# A Pantothenate Kinase Site Built Around an Arginine

An arginine stands out at this site: a charged residue on a helix whose neighbors are largely nonpolar. It belongs to pantothenate kinase from Donghicola mangrovi, shown here as a sequence that may be one domain of the protein. The binder is a 66-residue minibinder of three helices. Structures and outcomes alike are computed: each verdict on binding is a prediction resting on a modeled interface, not a measurement.

Target: MSQVASSIGGLYAFDLGNSRFAFGLCTHEDLSGGPNAIRQFVRLFDKITPKPLATIDSILALPVLNSVLMPLDDMPEARLIARVPVPAHFAAAPRFRMGGGGLGPYWLVEGIGIEAEFVEGPVTEAEVAATPDIVDYGIAEIRQLYEFRLTPQRLFELNARLDALDQMMDAL

Starting binder, the first template: MPFNMTEEEAIAFLKELSQNLVVLRAQHGSSSKTLNALEAIRDDYSKMTPEEKKAIIKQMIELLKQ

Folding the sequences together gives this model.
């Protein structure tokens, strides 16, 4: 089988169901799982449209709702609509948060795949909360991100409280 | 740490967790006792009686009020 072209720079339309569409730009790829487990880091833009069409420049000017890892190759709901140069502000090595539970300690990882490394030194809660999580998302998760406008900050807040409640539930 | 929520705040929080179960489950896998309970409460085919569902919700509310 010939090598598949990189998804980096791909602008995708996502079918959210019920004539709702969103757009995302793949800025990085995680190749560490091998050719059958490629994960794309996608910047999901904060807009829902009734059609999978929009002016490229208008999409790229939108704020990002969230940035998430996803298996684009396994997502029939995602359709490549354009290929663009990755804007400079997205080109730097991404950071991801990972937690020791909702109560901390938390870590940041910089880089993707086999090049990822833990960020050394203290990190602030505000910095962690603003950083995308390292979890892989499928279409059901992406649909929920848009339905409830779940930014990294919002998810951090929900997870912290959920984990604290779980600790109290476990102590019963 | 204690939550110190009012009853209204606790109910609103549990509703918010229930609304976001898909994304929260992706982050927690199968280990969250709270998410497992909320999923069972929402499941129309759950083996839980209405009284059992109310008791679990009340338990979570009381924990959140502490």
């Amino acid at each position: 089988m010939s090598q598949v072209a990189s998804s980096i720079g791909g602008l995708y339309a996502f079918d959210l169901g019920n004539s709702r569409f969103a757009f995302g730009l793949c800025t990085h790829e995680d190749l560490s799982g091998g050719p059958n487990a490629i994960r794309q880091f996608v910047r999901l833009f904060d807009k829902i449209t009734p059609k999978p069409l929009a002016t490229i420049d208008s999409i790229l000017a939108l704020p990002v709702l969230n940035s998430v890892l996803m298996p684009l190759d396994d997502m029939p709901e995602a359709r490549l609509i354009a290929r663009v140069p990755v804007p400079a502000h997205f080109a730097a090595a991404p950071r991801f948060r990972m937690g020791g539970g909702g109560l901390g300690p938390y870590w940041l990882v910089e880089g993707i795949g086999i090049e990822a490394e833990f960020v050394e030194g203290p990190v602030t809660e505000a910095e962690v909360a603003a950083t995308p999580d390292i979890v892989d998302y499928g279409i059901a998760e992406i649909r929920q991100l848009y339905e409830f406008r779940l930014t990294p900050q919002r998810l951090f807040e929900l997870n912290a409280r959920l984990d604290a409640l779980d600790q109290m539930m476990d102590a019963l | 740490m204690p939550f110190n929520m009012t009853e209204e705040e606790a109910i609103a929080f549990l509703k918010e967790l229930s609304q976001n179960l898909v994304v929260l489950r992706a982050q927690h896998g199968s280990s969250s006792k709270t998410l497992n309970a909320l999923e069972a409460i929402r499941d129309d085919y759950s083996k839980m009686t209405p009284e059992e569902k109310k008791a679990i919700i009340k338990q979570m509310i009381e924990l959140l009020k502490q």

The arginine is the target's Arg161. In the starting model, the binder's Phe3, Met5 and Phe13 all lie against it. Nearby, target residues Leu162, Leu165, Met168 and Met169 form a greasy strip facing binder helices 2 and 3. Binder helix 1 runs toward a more polar region containing the target's Asp133, Glu141, Gln144 and Asn159.

## Thr34Val

Could I trouble you to assess whether Thr34Val turns this binder into a better or a worse one? Neither; it is predicted to stay comparable, and the template is unchanged. Thr34, on binder helix 2, touches the target's Leu162 and Leu165 and hydrogen-bonds to Asp166 through both backbone and side chain. Valine cannot make the side-chain bond, but it keeps the backbone one and the nonpolar contacts. Those probably compensate.

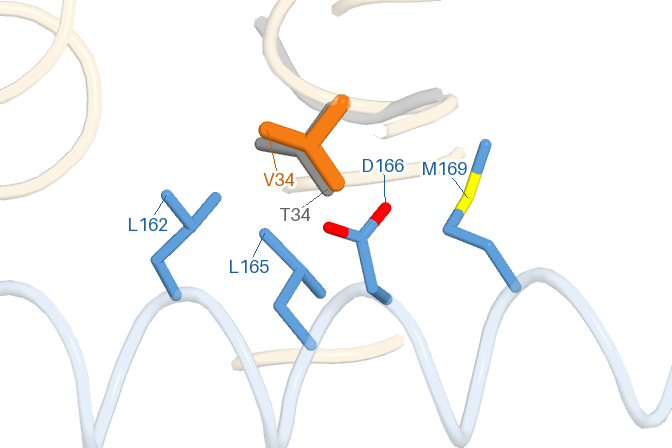
Thr34Val, with the old side chain gray, the new one orange, and target residues Leu162, Leu165, Asp166 and Met169 blue. Here and below, any dashes link polar atoms that lie close in one sampled model; the text counts only contacts that most of the models share.

## Asn20His/Gln59Lys

After Asn20His/Gln59Lys, how well does this binder bind? Probably much less well than before, so the template stays. Asn20, on helix 1, rests against the target's Phe148 and Leu150; Gln59, on helix 3, touches Leu172. With both replacements the model finds no placement it trusts, so there are no new contacts to interpret. Nor can this pair show which replacement does the harm.

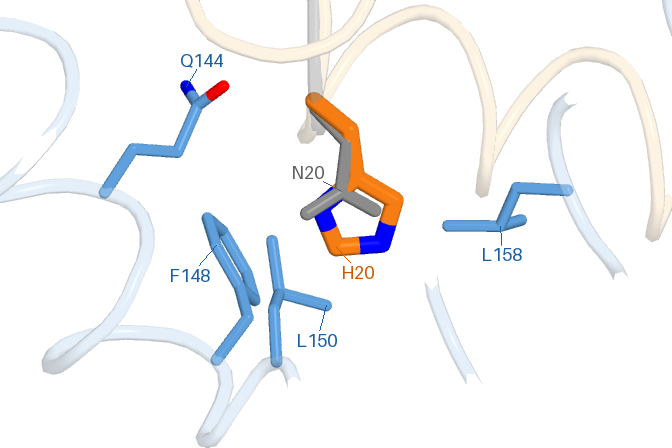
Asn20His, with target residues Gln144, Phe148, Leu150 and Leu158.

## Met5Tyr/Gln59Met

Is binding gained or reduced with Met5Tyr/Gln59Met? Gained, by prediction, and both replacements enter the template. In the loop before helix 1, Met5 only lies against the target's Arg161, whereas Tyr5 hydrogen-bonds to it. On helix 3, Met59 keeps the contact with Leu172 and adds Met169. The binder's Glu16 also gains a salt bridge with Arg161. A polar ring for the arginine and a nonpolar chain for the greasy strip both look suitable, but the pair shares the credit.

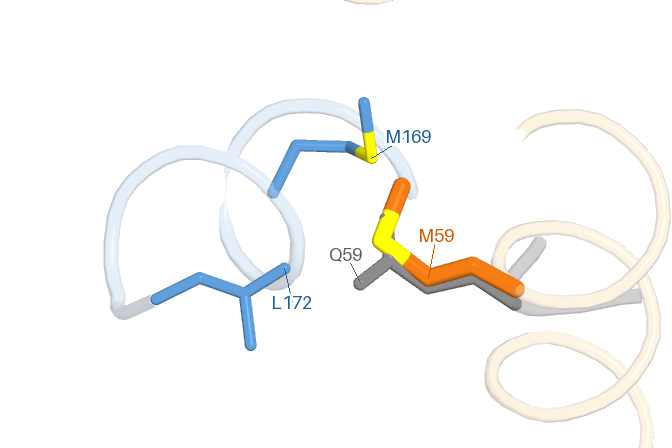
Gln59Met, with target residues Met169 and Leu172.

## Asn20His

Should I expect Asn20His, now on its own, to boost binding? No, expect a steep decline; the template keeps Asn20. The predicted loss is puzzling, because His20 touches the same target residues as Asn20 does: Phe148, Leu150 and Leu158. The only contact missing is a distant one, between the binder's Met60 and the target's Met169. These contacts do not explain the size of the drop, though they show that histidine here is enough to cause it.

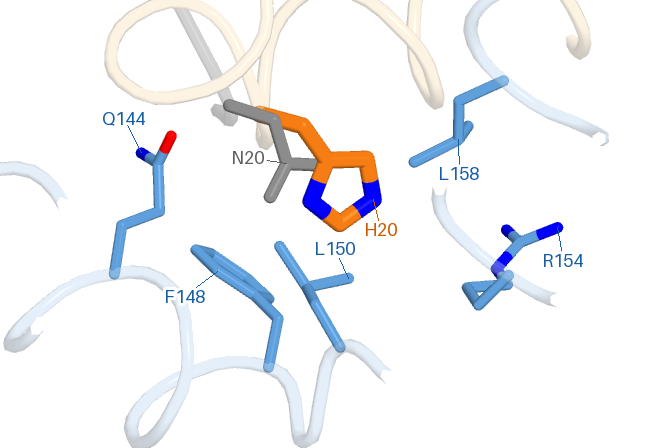
Asn20His, with target residues Gln144, Phe148, Leu150, Arg154 and Leu158.

## Val23Ile

Is the Val23Ile candidate an improvement over the template for binding the target? No, it is a predicted step backward, and Val23 stays. This helix 1 residue sits among the target's Tyr137, Glu141, Gln144, Leu145, Leu150 and Leu155, and its backbone hydrogen-bonds to Gln144. Isoleucine preserves all of that, while neighboring Asn20 loses Leu150. The larger side chain may fit less comfortably in such a crowded spot.

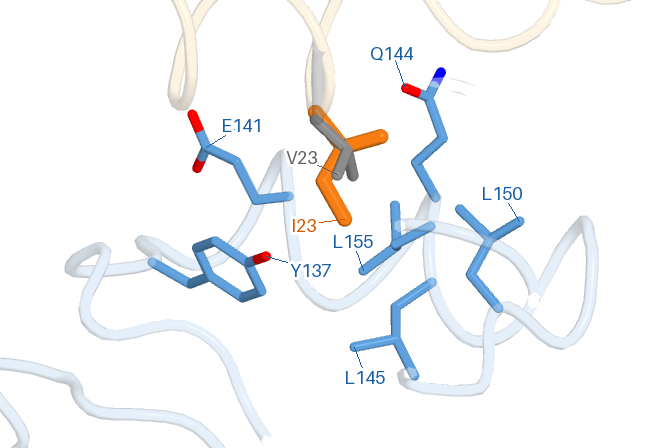
Val23Ile, with target residues Tyr137, Glu141, Gln144, Leu145, Leu150 and Leu155.

## Gln27Tyr

Could I trouble you to assess whether Gln27Tyr makes a better or a worse binder? A much worse one, according to the model, so Gln27 remains. On helix 1, Gln27 hydrogen-bonds to the target's Asp133, Tyr137 and Asn159 and touches Val135. With tyrosine, no reliable pose emerges. A bulky ring probably cannot stand in for glutamine's compact polar group here.

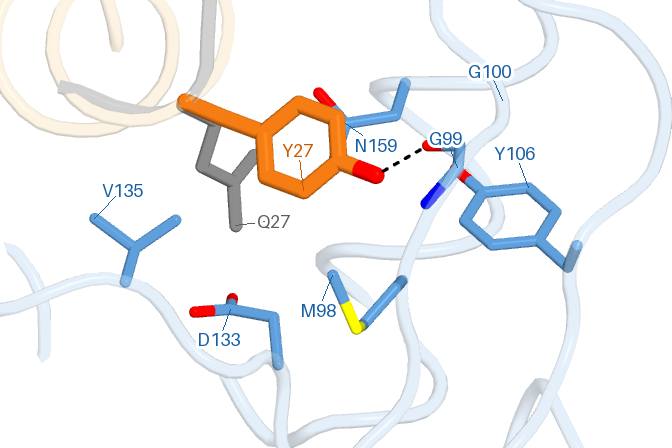
Gln27Tyr, with target residues Met98, Gly99, Gly100, Tyr106, Asp133, Val135 and Asn159.

## Phe3Ile/Phe13Tyr

After Phe3Ile/Phe13Tyr, how well does the candidate bind? Probably far less well than the template, which is kept. Phe3, in the N-terminal loop, covers the target's Arg161, Ala164, Leu165 and Met168; Phe13, on helix 1, meets Leu158 and Arg161. The first replacement removes an aromatic ring and the second adds a hydroxyl. The modeled complex becomes too uncertain to read, and the two effects cannot be separated.

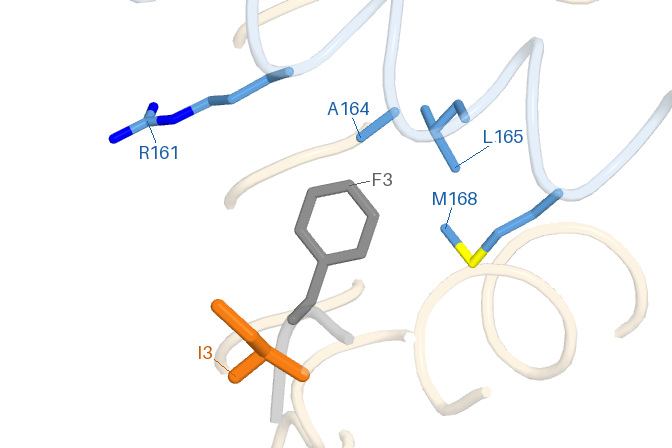
Phe3Ile, with target residues Arg161, Ala164, Leu165 and Met168.

## Val23Leu/Ala26Met

Is binding gained or reduced with Val23Leu/Ala26Met? Reduced, and severely, in the prediction; the template stands. Val23 occupies the crowded spot described above, and Ala26, one turn along helix 1, lies against the target's Glu141. Both replacements are larger, and the model loses confidence in how the binder docks. Excess bulk is a reasonable suspect, given the milder loss with Ile23, but Met26 is never tested alone.

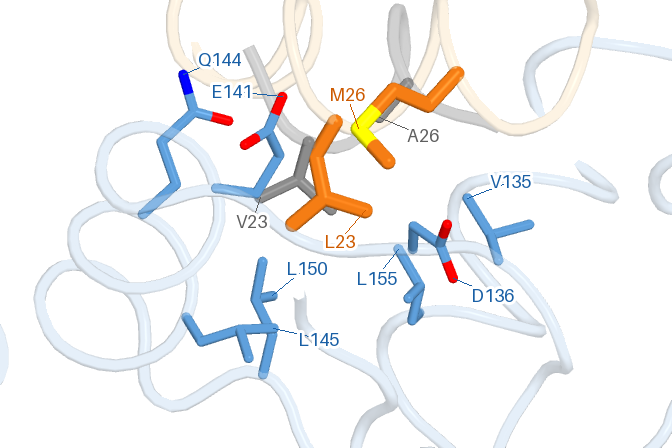
Val23Leu and Ala26Met, with target residues Val135, Asp136, Glu141, Gln144, Leu145, Leu150 and Leu155.

## Gln66Val

Should I expect Gln66Val to boost binding? No, expect a large decline, and Gln66 is retained. This is the binder's last residue, in a loop, and its one target contact is Met168. Valine leaves the model without a dependable pose. Since a nonpolar side chain should not be out of place beside methionine, the contacts leave this predicted loss unexplained.

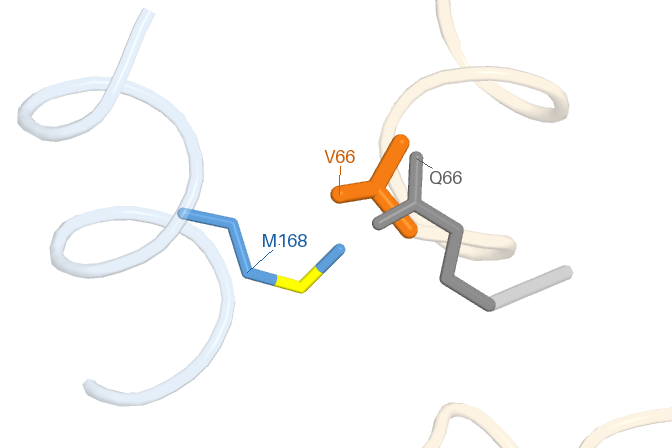
Gln66Val, with target residue Met168.

## Leu63Arg

Is the Leu63Arg candidate an improvement over the template? No, it is predicted to be a long step backward, and Leu63 stays. From helix 3, Leu63 nestles against the target's Leu165, Met168, Met169 and Leu172. Arginine brings a positive charge into this nonpolar cluster, which likely offers it no partner. The model cannot place the result with confidence.

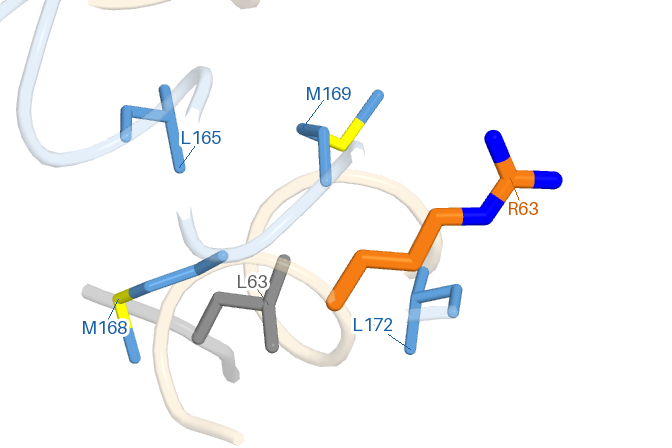
Leu63Arg, laid onto the earlier design's pose, with target residues Leu165, Met168, Met169 and Leu172.

## Phe3Trp/Ser32Asp

Could I trouble you to judge whether Phe3Trp/Ser32Asp gives a better or a worse binder? A far worse one, the model predicts, so neither replacement is carried forward. Phe3 covers Arg161 and its nonpolar neighbors on the target, while Ser32, in the loop before helix 2, hydrogen-bonds to the target's Asp166. Asp32 would set one negative charge near another, a plausible source of trouble. Yet Trp3 changes too, and with no trustworthy pose the blame stays undivided.

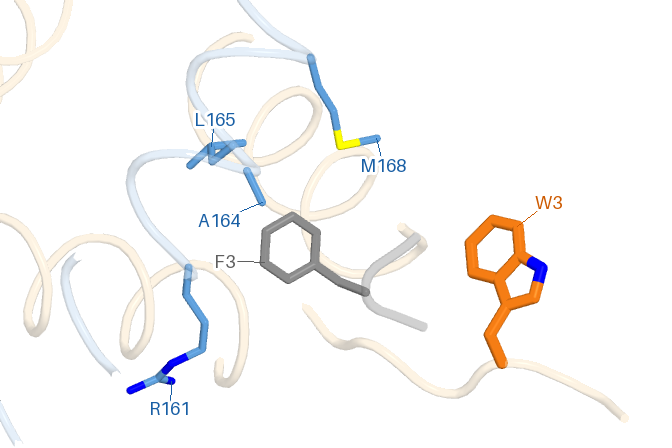
Phe3Trp, laid onto the earlier design's pose, with target residues Arg161, Ala164, Leu165 and Met168.

## Leu24Glu

After Leu24Glu, how well does this binder bind? Probably much less well than before; the template keeps Leu24. This helix 1 residue meets the target's Leu158, one nonpolar side chain against another. Glutamate puts a negative charge there, which leucine cannot satisfy, and the predicted docking becomes unreliable.

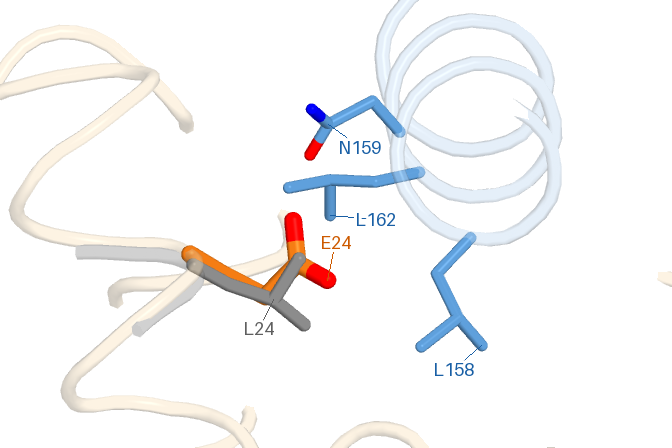
Leu24Glu, with target residues Leu158, Asn159 and Leu162.

## His28Tyr

Is binding gained or reduced with His28Tyr? Gained, the model predicts, and Tyr28 joins the template. On helix 1, His28 touches only the target's Leu162. Tyr28 keeps that contact, adds Asn159 and Asp163, and its side chain hydrogen-bonds to Asp163 and to the backbone of Asn159. Tyrosine's mix of ring and hydroxyl probably suits this partly greasy, partly polar patch. One bond is lost nearby, between the binder's Gln27 and the target's Tyr137.

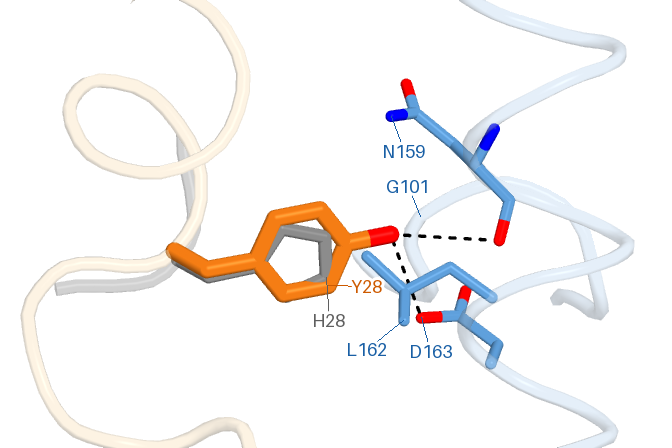
His28Tyr, with target residues Gly101, Asn159, Leu162 and Asp163.

## Gln27Leu

Should I expect Gln27Leu to boost binding? No, expect a decline, so Gln27 stays in the template. Its hydrogen bonds to the target's Asp133 and Asn159 disappear, and Leu27 instead touches Asp133, Val135 and Leu155. The neighboring Tyr28 also loses its bond to the backbone of Asn159. Nonpolar contact probably does not repay the lost polar partners, one of them charged.

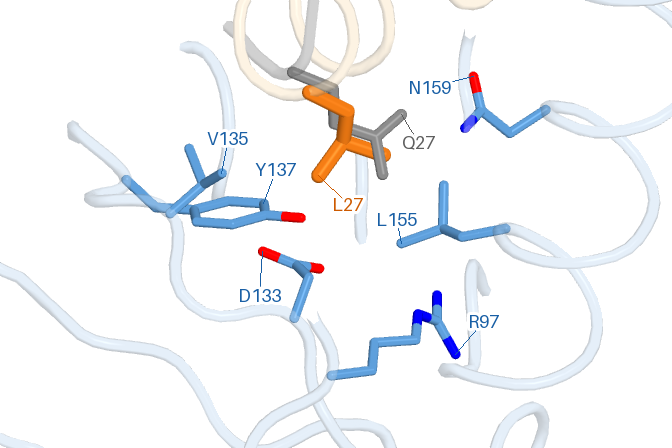
Gln27Leu, with target residues Arg97, Asp133, Val135, Tyr137, Leu155 and Asn159.

## Tyr5Lys

Is the Tyr5Lys candidate an improvement over the template for binding the target? No, it is predicted to be far behind, and Tyr5 stays. Tyr5 hydrogen-bonds to the target's Arg161; Lys5 has no lasting contact with the target at all. Two positive charges repel, which likely keeps them apart. The binder's Phe3 also loses Arg161, Ala164 and Leu165, and a few new contacts elsewhere do not make up for it.

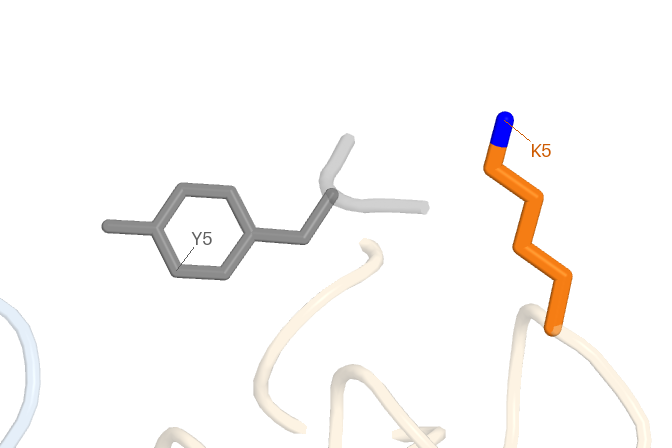
Tyr5Lys, with the old binder laid onto the new pose; no target residue is close enough to be drawn.

## Asn20Gln

Could I trouble you to assess whether Asn20Gln turns this into a better or a worse binder? A much worse one, by prediction, and Asn20 is kept. Glutamine carries the same amide group on a longer chain, opposite the target's Phe148 and Leu150. Even so, the model no longer commits to a pose. Length may be the problem, since polarity hardly changes.

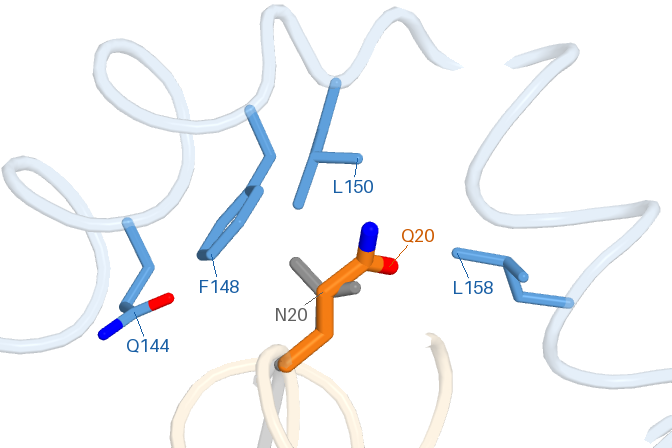
Asn20Gln, with target residues Gln144, Phe148, Leu150 and Leu158.

## Asn20His/Tyr28Asn

After Asn20His/Tyr28Asn, how well does the candidate bind? Probably far less well than the template, which stands. His20 again reaches the target's Phe148, Leu150 and Leu158. Asn28 keeps one hydrogen bond to Asn159 but gives up Leu162 and Asp163. The smaller side chain may simply cover less, though His20 is already costly alone, so Asn28's share is unknown.

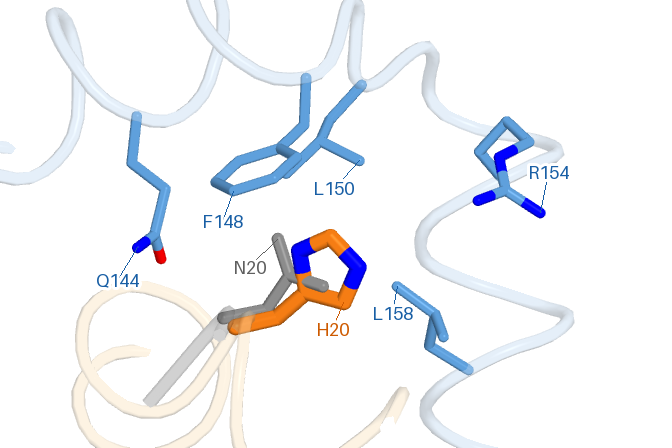
Asn20His, with target residues Gln144, Phe148, Leu150, Arg154 and Leu158.

## The Design That Stands

The best design carries Met5Tyr, His28Tyr and Gln59Met, and is predicted to bind far better than the starting binder.

Final binder: MPFNYTEEEAIAFLKELSQNLVVLRAQYGSSSKTLNALEAIRDDYSKMTPEEKKAIIKMMIELLKQ

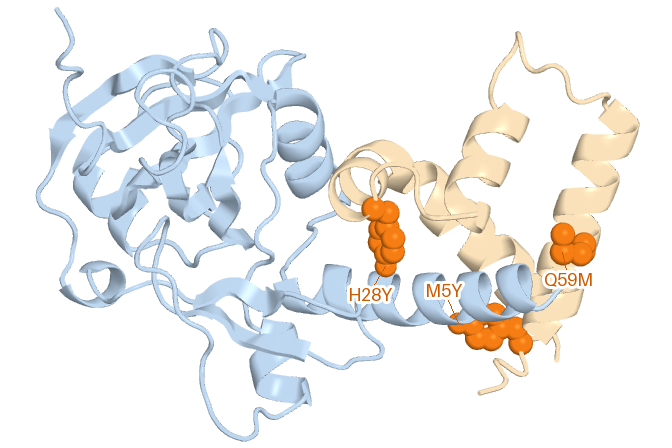
The whole final complex, target pale blue and binder pale orange, with the side chains that differ from the start as orange spheres.

## What This Target Wants from a Binder

The predictions favor a binder that treats the site as two regions. Along the target's Leu162, Leu165, Met168, Met169 and Leu172, they favor nonpolar side chains: Leu63 should not become arginine, and Met59 looks useful, though it arrives together with Tyr5. Leu24, facing Leu158, likewise should not become glutamate.

Around Arg161, tyrosine at position 5 is favored and lysine is strongly disfavored. Phe3 is best left alone, although both of its replacements are tested only in pairs.

Toward the polar region, Tyr28 is favored over histidine for reaching Asn159 and Asp163. Gln27 should keep its polar side chain, as both tyrosine and leucine lose ground. Val23 and Asn20 tolerate little: isoleucine at 23, and histidine or glutamine at 20, are each predicted to hurt, even where the contacts do not show why. Position 34 is more forgiving, accepting threonine or valine. Gln66 is worth keeping, for reasons that remain unclear.